# Replacements in a nanobody against a Rhodovulum helix-turn-helix protein

The surface this nanobody covered was partly helix and partly loop. The target, a helix-turn-helix domain-containing protein from Rhodovulum, presented a mixture of charged and hydrophobic side chains on its helices, with loops from both ends of the chain completing the site. Every structure and binding outcome described here came from computation, and none was measured.

Target sequence: MTDSYPKPPAHAAPYVDILGSALAVRFLMAFGGAELYWAENPGERSRVVQIVGVDLASALARADLPPRVPLAKPWLAACLAHEGLSVAEIARTLHASDVAVRGWLRKNPYRPSPAMWGDA

Starting nanobody: QVQLQESGGGLVQAGGSLRLSCAASGNLSRFLIIGWYRQAPGKEREFVASIYLNGVTDYADSVKGRFTISRDNAKNTVYLQMNSLKPEDTAVYYCAVRELSGGRSPSESAYWGQGTQVTVSS

Numbering runs sequentially along each chain rather than following an antibody scheme. All three of the nanobody's binding loops (CDR1, CDR2 and CDR3) met the target at the start. Each variant was made from the best design so far, the incumbent.

## p.Ser101Gly

For the p.Ser101Gly variant, predicted binding strength shrank sharply. Ser101 in CDR3 had hydrogen-bonded to target Glu83 through both backbone and side chain, whereas the glycine variant could not be placed reliably. Losing the hydroxyl and loosening the loop may both have contributed. The starting design remained the incumbent.

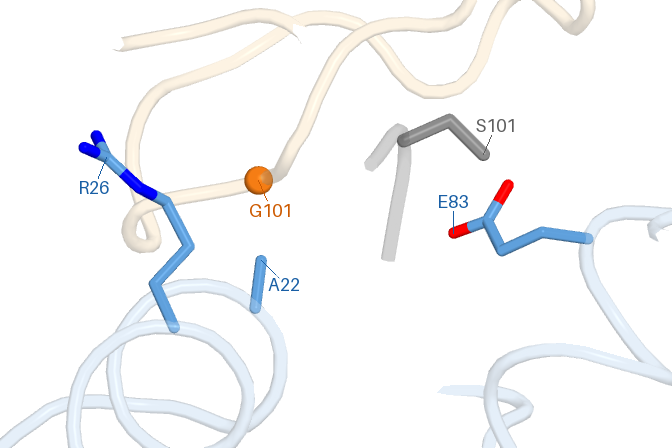
Close-up of p.Ser101Gly laid onto the earlier pose, with the old side chain in gray, the new residue in orange, and target Ala22, Arg26 and Glu83 in blue. Only one of the repeated predictions is pictured each time, with dashes for its possible hydrogen bonds; the text follows the consensus of the predictions, so the two can differ.

## p.Glu99Gln

Modelling of p.Glu99Gln indicated improved binding to the target. This CDR3 position only grazed target Glu83, before and after. Removing a negative charge near that carboxylate plausibly eased repulsion, though the direct contacts did not explain the gain. Elsewhere, binder Leu53 came to rest against target Arg26, and binder Trp112 left target Trp117. This variant became the incumbent.

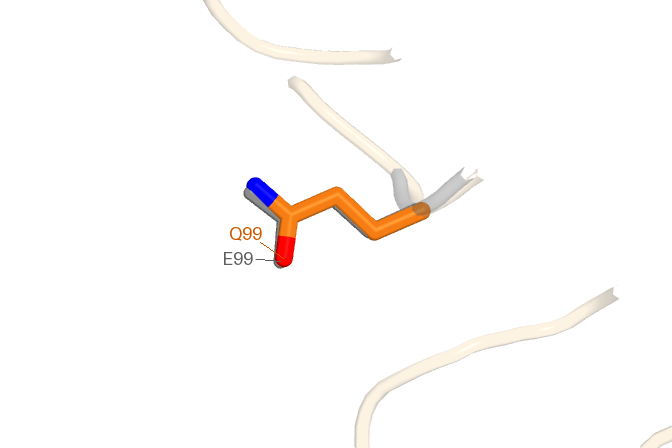
Close-up of p.Glu99Gln, with no target residue near enough to be drawn.

## p.Ile33Met

The p.Ile33Met replacement seemed to hurt predicted binding badly. Ile33 in CDR1 had lain against target Leu85 and Glu89, while methionine merely brushed Glu89. Binder Leu32 picked up target Leu80, but binder Leu53 lost target Arg26. A flexible, unbranched chain probably fitted this spot less well than compact isoleucine, despite also being hydrophobic.

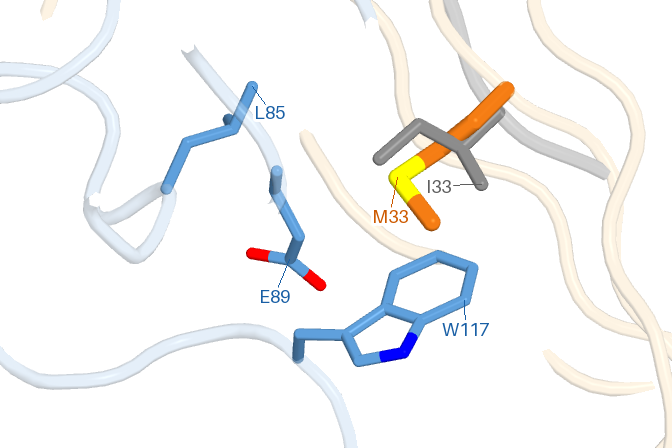
The p.Ile33Met replacement beside target Leu85, Glu89 and Trp117.

## p.Ala110Leu

When evaluated, p.Ala110Leu neither clearly helped nor hurt predicted binding. In the incumbent, Ala110 of CDR3 had no consistent partner, and leucine reached target Met116 and Trp117. Binder Arg98 also gained a hydrogen bond to the backbone of target Glu83, and binder Arg104 met target Thr2. The extra contacts brought no evident advantage, so the incumbent kept alanine.

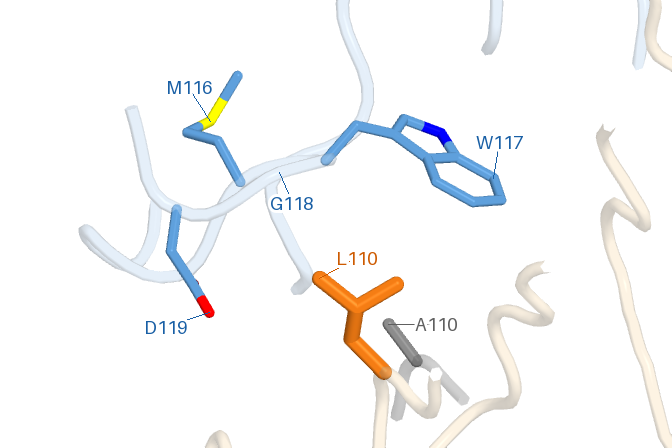
The p.Ala110Leu replacement with target Met116, Trp117, Gly118 and Asp119.

## p.Ile33Trp

The p.Ile33Trp replacement was expected to weaken the complex greatly. Isoleucine's fit against target Leu85 and Glu89 gave way to a model with no dependable binding arrangement. The indole ring was probably too bulky, which, together with the methionine result, suggested that shape mattered here.

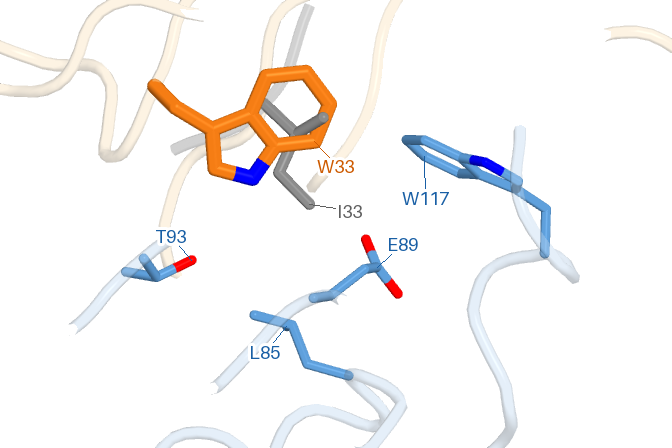
The p.Ile33Trp replacement among target Leu85, Glu89, Thr93 and Trp117.

## p.Ser29Pro

With p.Ser29Pro, computed binding strength fell steeply. The backbone of Ser29 in CDR1 had hydrogen-bonded to target Arg26. The variant bound in a different orientation in the model, with proline just skimming target Trp117. Proline restricts backbone angles and lacks an amide hydrogen, so it may have disturbed the loop shape behind the original bond.

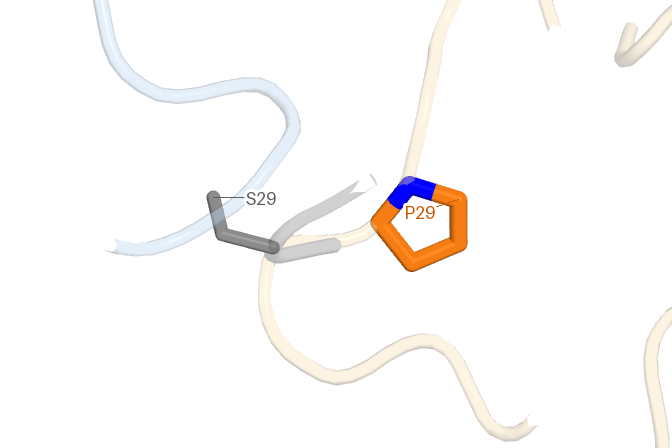
Close-up of p.Ser29Pro with the old binder laid onto the new pose and no target residue within drawing range.

## p.Gly102Ile

The model's result for p.Gly102Ile was severely impaired binding. Gly102 in CDR3 had made backbone hydrogen bonds to target Tyr5 and Glu83, and with isoleucine the nanobody's placement became uncertain. Glycine permits tight turns that beta-branched residues resist, so strain or crowding was a likely cause.

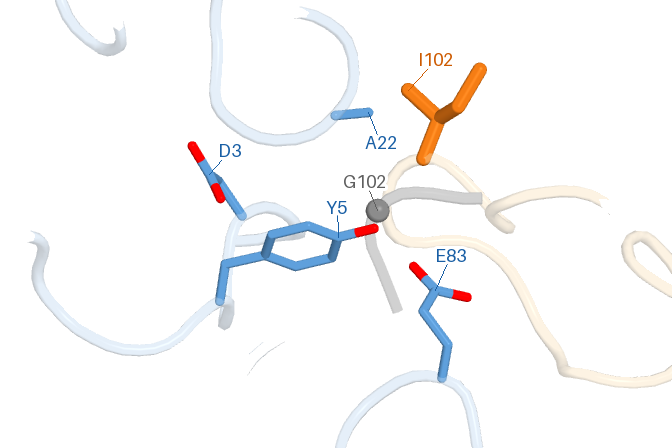
The p.Gly102Ile replacement near target Asp3, Tyr5, Ala22 and Glu83.

## p.Leu32Tyr

In the prediction, p.Leu32Tyr appeared very damaging to binding. Leu32 in CDR1 had made a hydrophobic contact with target Met29, but no trustworthy complex emerged with tyrosine. A larger ring carrying a polar hydroxyl may have been hard to accommodate against that helix.

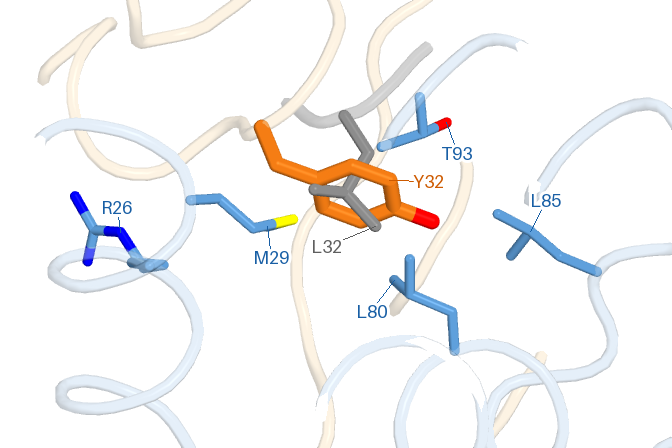
The p.Leu32Tyr replacement with target Arg26, Met29, Leu80, Leu85 and Thr93.

## p.Tyr52Ile

Binding was computed for p.Tyr52Ile, which hurt it considerably. Tyr52 in CDR2 had rested on target Glu89 and Arg92, whereas isoleucine touched target Thr93. Binder Ile33 lost target Glu89, and binder Asn54 lost its hydrogen bond to the backbone of target Arg92, although binder Trp112 regained target Trp117. The broad aromatic ring apparently helped seat its neighbours too.

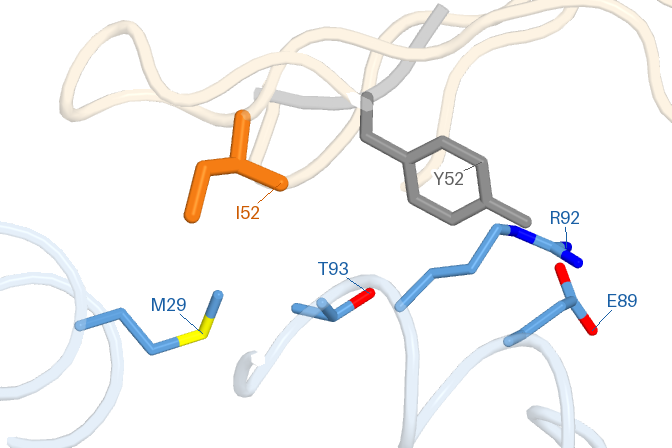
The p.Tyr52Ile replacement beside target Met29, Glu89, Arg92 and Thr93.

## p.Asp58Val

The p.Asp58Val replacement was expected to strengthen the complex. Asp58 in CDR2 had formed a salt bridge with target Arg92 in the starting design, but hardly reached it in the incumbent. Valine packed against that arginine, and binder Tyr52 gained a hydrogen bond to it.

Arginine has a hydrocarbon stem as well as a charged tip, so a snug nonpolar neighbour may have served better than a loosely engaged carboxylate. The variant became the incumbent, carrying both Val58 and Gln99.

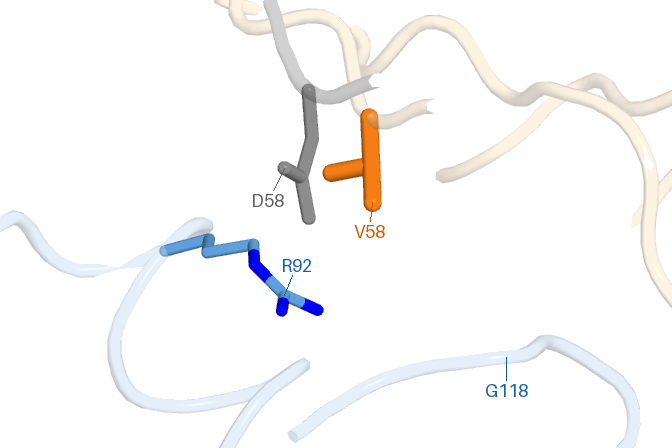
The p.Asp58Val replacement next to target Arg92 and Gly118.

## p.Val58Gly

For p.Val58Gly, the predicted strength of binding dropped a long way. Glycine removed the side chain that had leaned on target Arg92, and the model settled on no convincing pose. This suggested that valine's benefit involved its packing, beyond simply removing aspartate's charge. Val58 was retained.

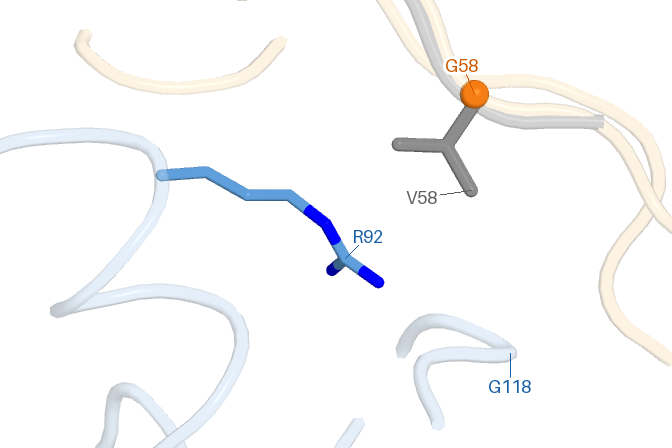
The p.Val58Gly variant laid onto the earlier pose, with target Arg92 and Gly118.

## p.Leu100Phe

Modelling of p.Leu100Phe showed greatly impaired binding. Leu100 in CDR3 had nestled among target Ala22, Val25, Arg26 and Glu83. Phenylalanine kept Val25 and Arg26 but exchanged the others for target Met29. Meanwhile, binder Leu32 lost that methionine, and binder Ile33 and Arg98 both lost target Leu85. The larger ring probably displaced the surrounding packing.

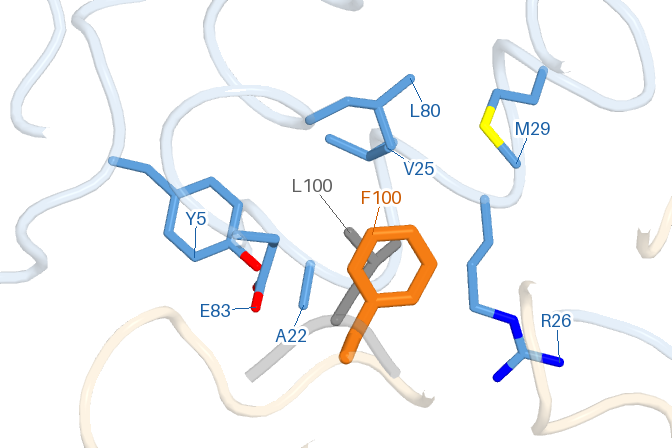
The p.Leu100Phe replacement among target residues including Ala22, Val25, Arg26, Met29 and Glu83.

## p.Gly103Trp

The p.Gly103Trp replacement seemed to harm modelled binding severely. The backbone of Gly103 in CDR3 had hydrogen-bonded to target Ser4 and Glu83, and the tryptophan variant could not be positioned with confidence. Where the main chain approached the target so closely, there was presumably little room for an indole.

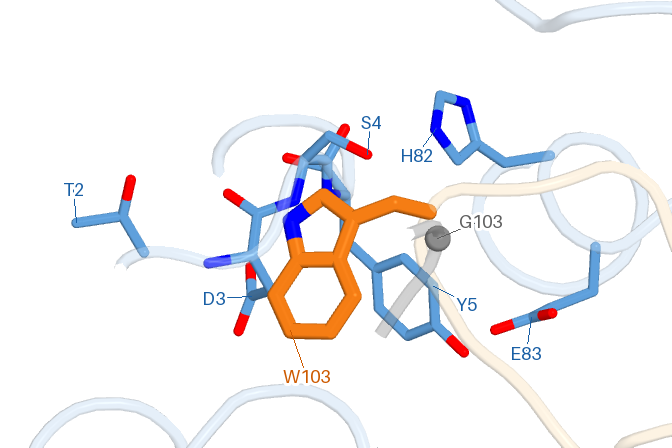
The p.Gly103Trp variant overlaid on the earlier pose, near target residues including Ser4, His82 and Glu83.

## p.Tyr52Ile with Val58 present

Evaluated on the incumbent containing Val58, p.Tyr52Ile again hurt predicted binding badly. By then, binder Tyr52 both packed against target Glu89 and Arg92 and hydrogen-bonded to the arginine. Isoleucine gave no reliable pose this time, consistent with its offering neither the ring nor the hydroxyl.

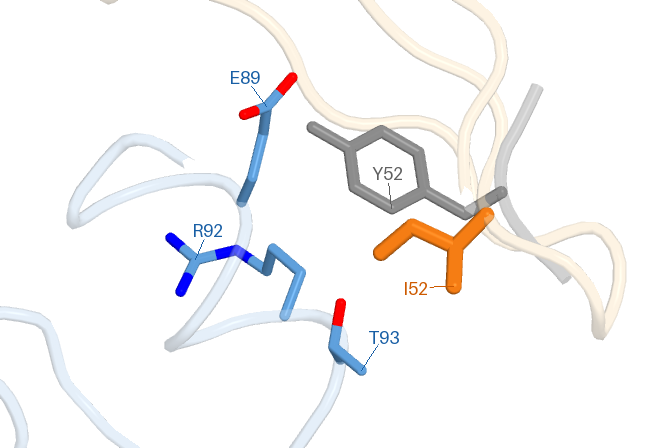
The p.Tyr52Ile replacement with target Glu89, Arg92 and Thr93.

## p.Ile33Pro

A much weaker complex was expected with p.Ile33Pro. In this incumbent, binder Ile33 touched target Leu85, Glu89 and Trp117, while the proline variant had no well-defined placement. Proline probably lost isoleucine's fit, as methionine and tryptophan seemed to have done, and may also have strained the backbone.

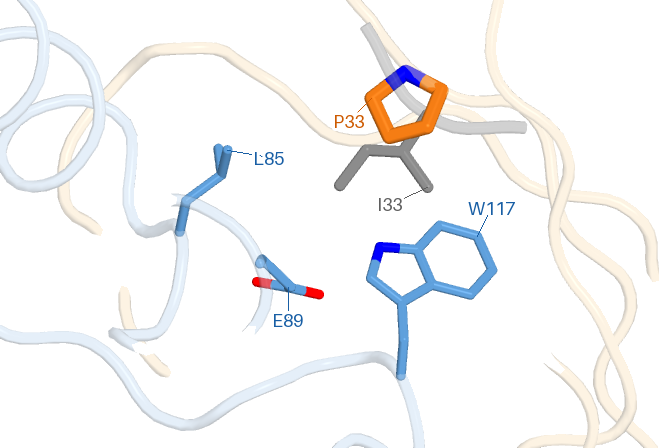
The p.Ile33Pro variant laid onto the earlier pose, beside target Leu85, Glu89 and Trp117.

## p.Leu53Asn

For the p.Leu53Asn variant, computed binding strength shrank drastically. Leu53 in CDR2 had made only glancing contact with target Arg26, yet asparagine left the binding mode unresolved. So light a contact did not explain the loss, though leucine may have supported the nanobody's own loops.

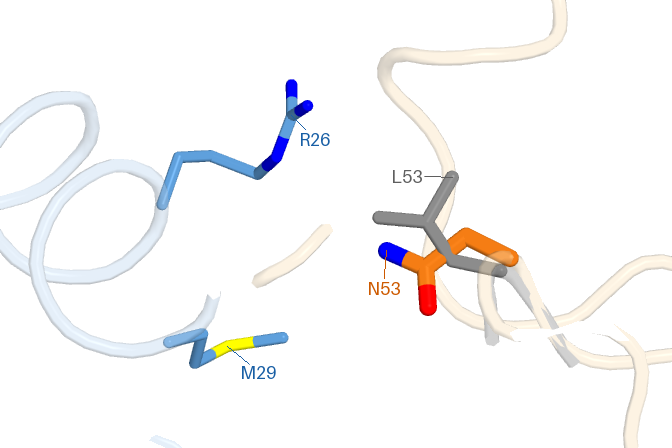
The p.Leu53Asn variant overlaid on the earlier pose, with target Arg26 and Met29.

## p.Ala110Leu with Val58 present

On this incumbent, the model indicated improved binding for p.Ala110Leu. Binder Ala110 had scarcely reached target Met116, whereas leucine lay against both Met116 and Trp117, a suitable match for those hydrophobic side chains. Binder Ser50 gained packing with target Trp117 and a hydrogen bond to its backbone. Binder Arg98 bonded to the backbone of target Glu83, while binder Ile33 lost target Glu89.

The same replacement had made little difference earlier, and the two backgrounds differed only by p.Asp58Val. Its benefit therefore appeared to depend on Val58, perhaps through better seating of the target's C-terminal loop, although variation between predictions could also have contributed. The replacement was kept.

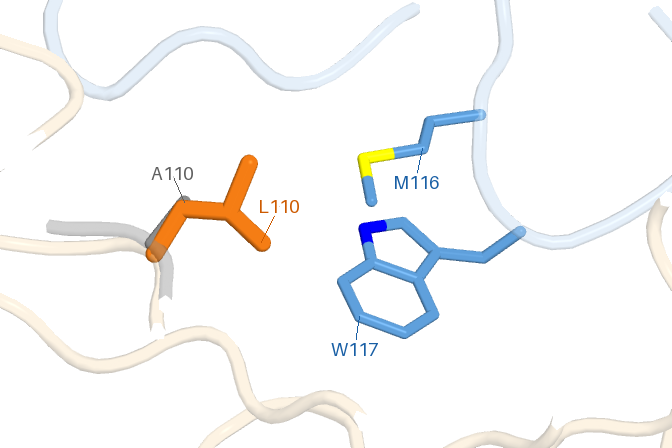
The p.Ala110Leu replacement beside target Met116 and Trp117.

## The design with p.Asp58Val, p.Glu99Gln and p.Ala110Leu

The best design overall carried these three replacements. It was predicted to bind far better than the starting nanobody, and its interface was modelled with confidence.

Final nanobody: QVQLQESGGGLVQAGGSLRLSCAASGNLSRFLIIGWYRQAPGKEREFVASIYLNGVTVYADSVKGRFTISRDNAKNTVYLQMNSLKPEDTAVYYCAVRQLSGGRSPSESLYWGQGTQVTVSS

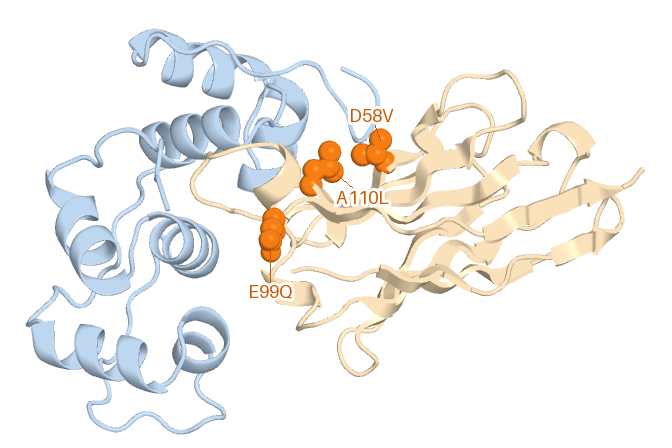
The whole final complex, with the target in pale blue, the binder in pale orange, and the side chains from p.Asp58Val, p.Glu99Gln and p.Ala110Leu as orange spheres.

## What this target wanted from a binder

Around target Glu83, the predictions favored a close-fitting CDR3: leucine at binder position 100, a hydrogen-bonding serine at 101, and glycines at 102 and 103, whose backbones also reached the target's N-terminal loop. Neutral glutamine was preferred to glutamate at binder position 99.

Along the target's helices, they favored binder Leu32 against target Met29 and binder Ile33 against target Leu85. Target Arg92 was best served by an aromatic tyrosine at binder position 52 and a small hydrophobic valine at 58. With that valine present, leucine at binder position 110 was preferred for covering target Met116 and Trp117.

The predictions argued against added bulk at binder positions 32, 100, 102 and 103, proline at 29, and methionine, tryptophan or proline at 33. They also disfavored removing the ring at 52, putting asparagine in place of the hydrophobic Leu53, and trimming position 58 or 101 to glycine.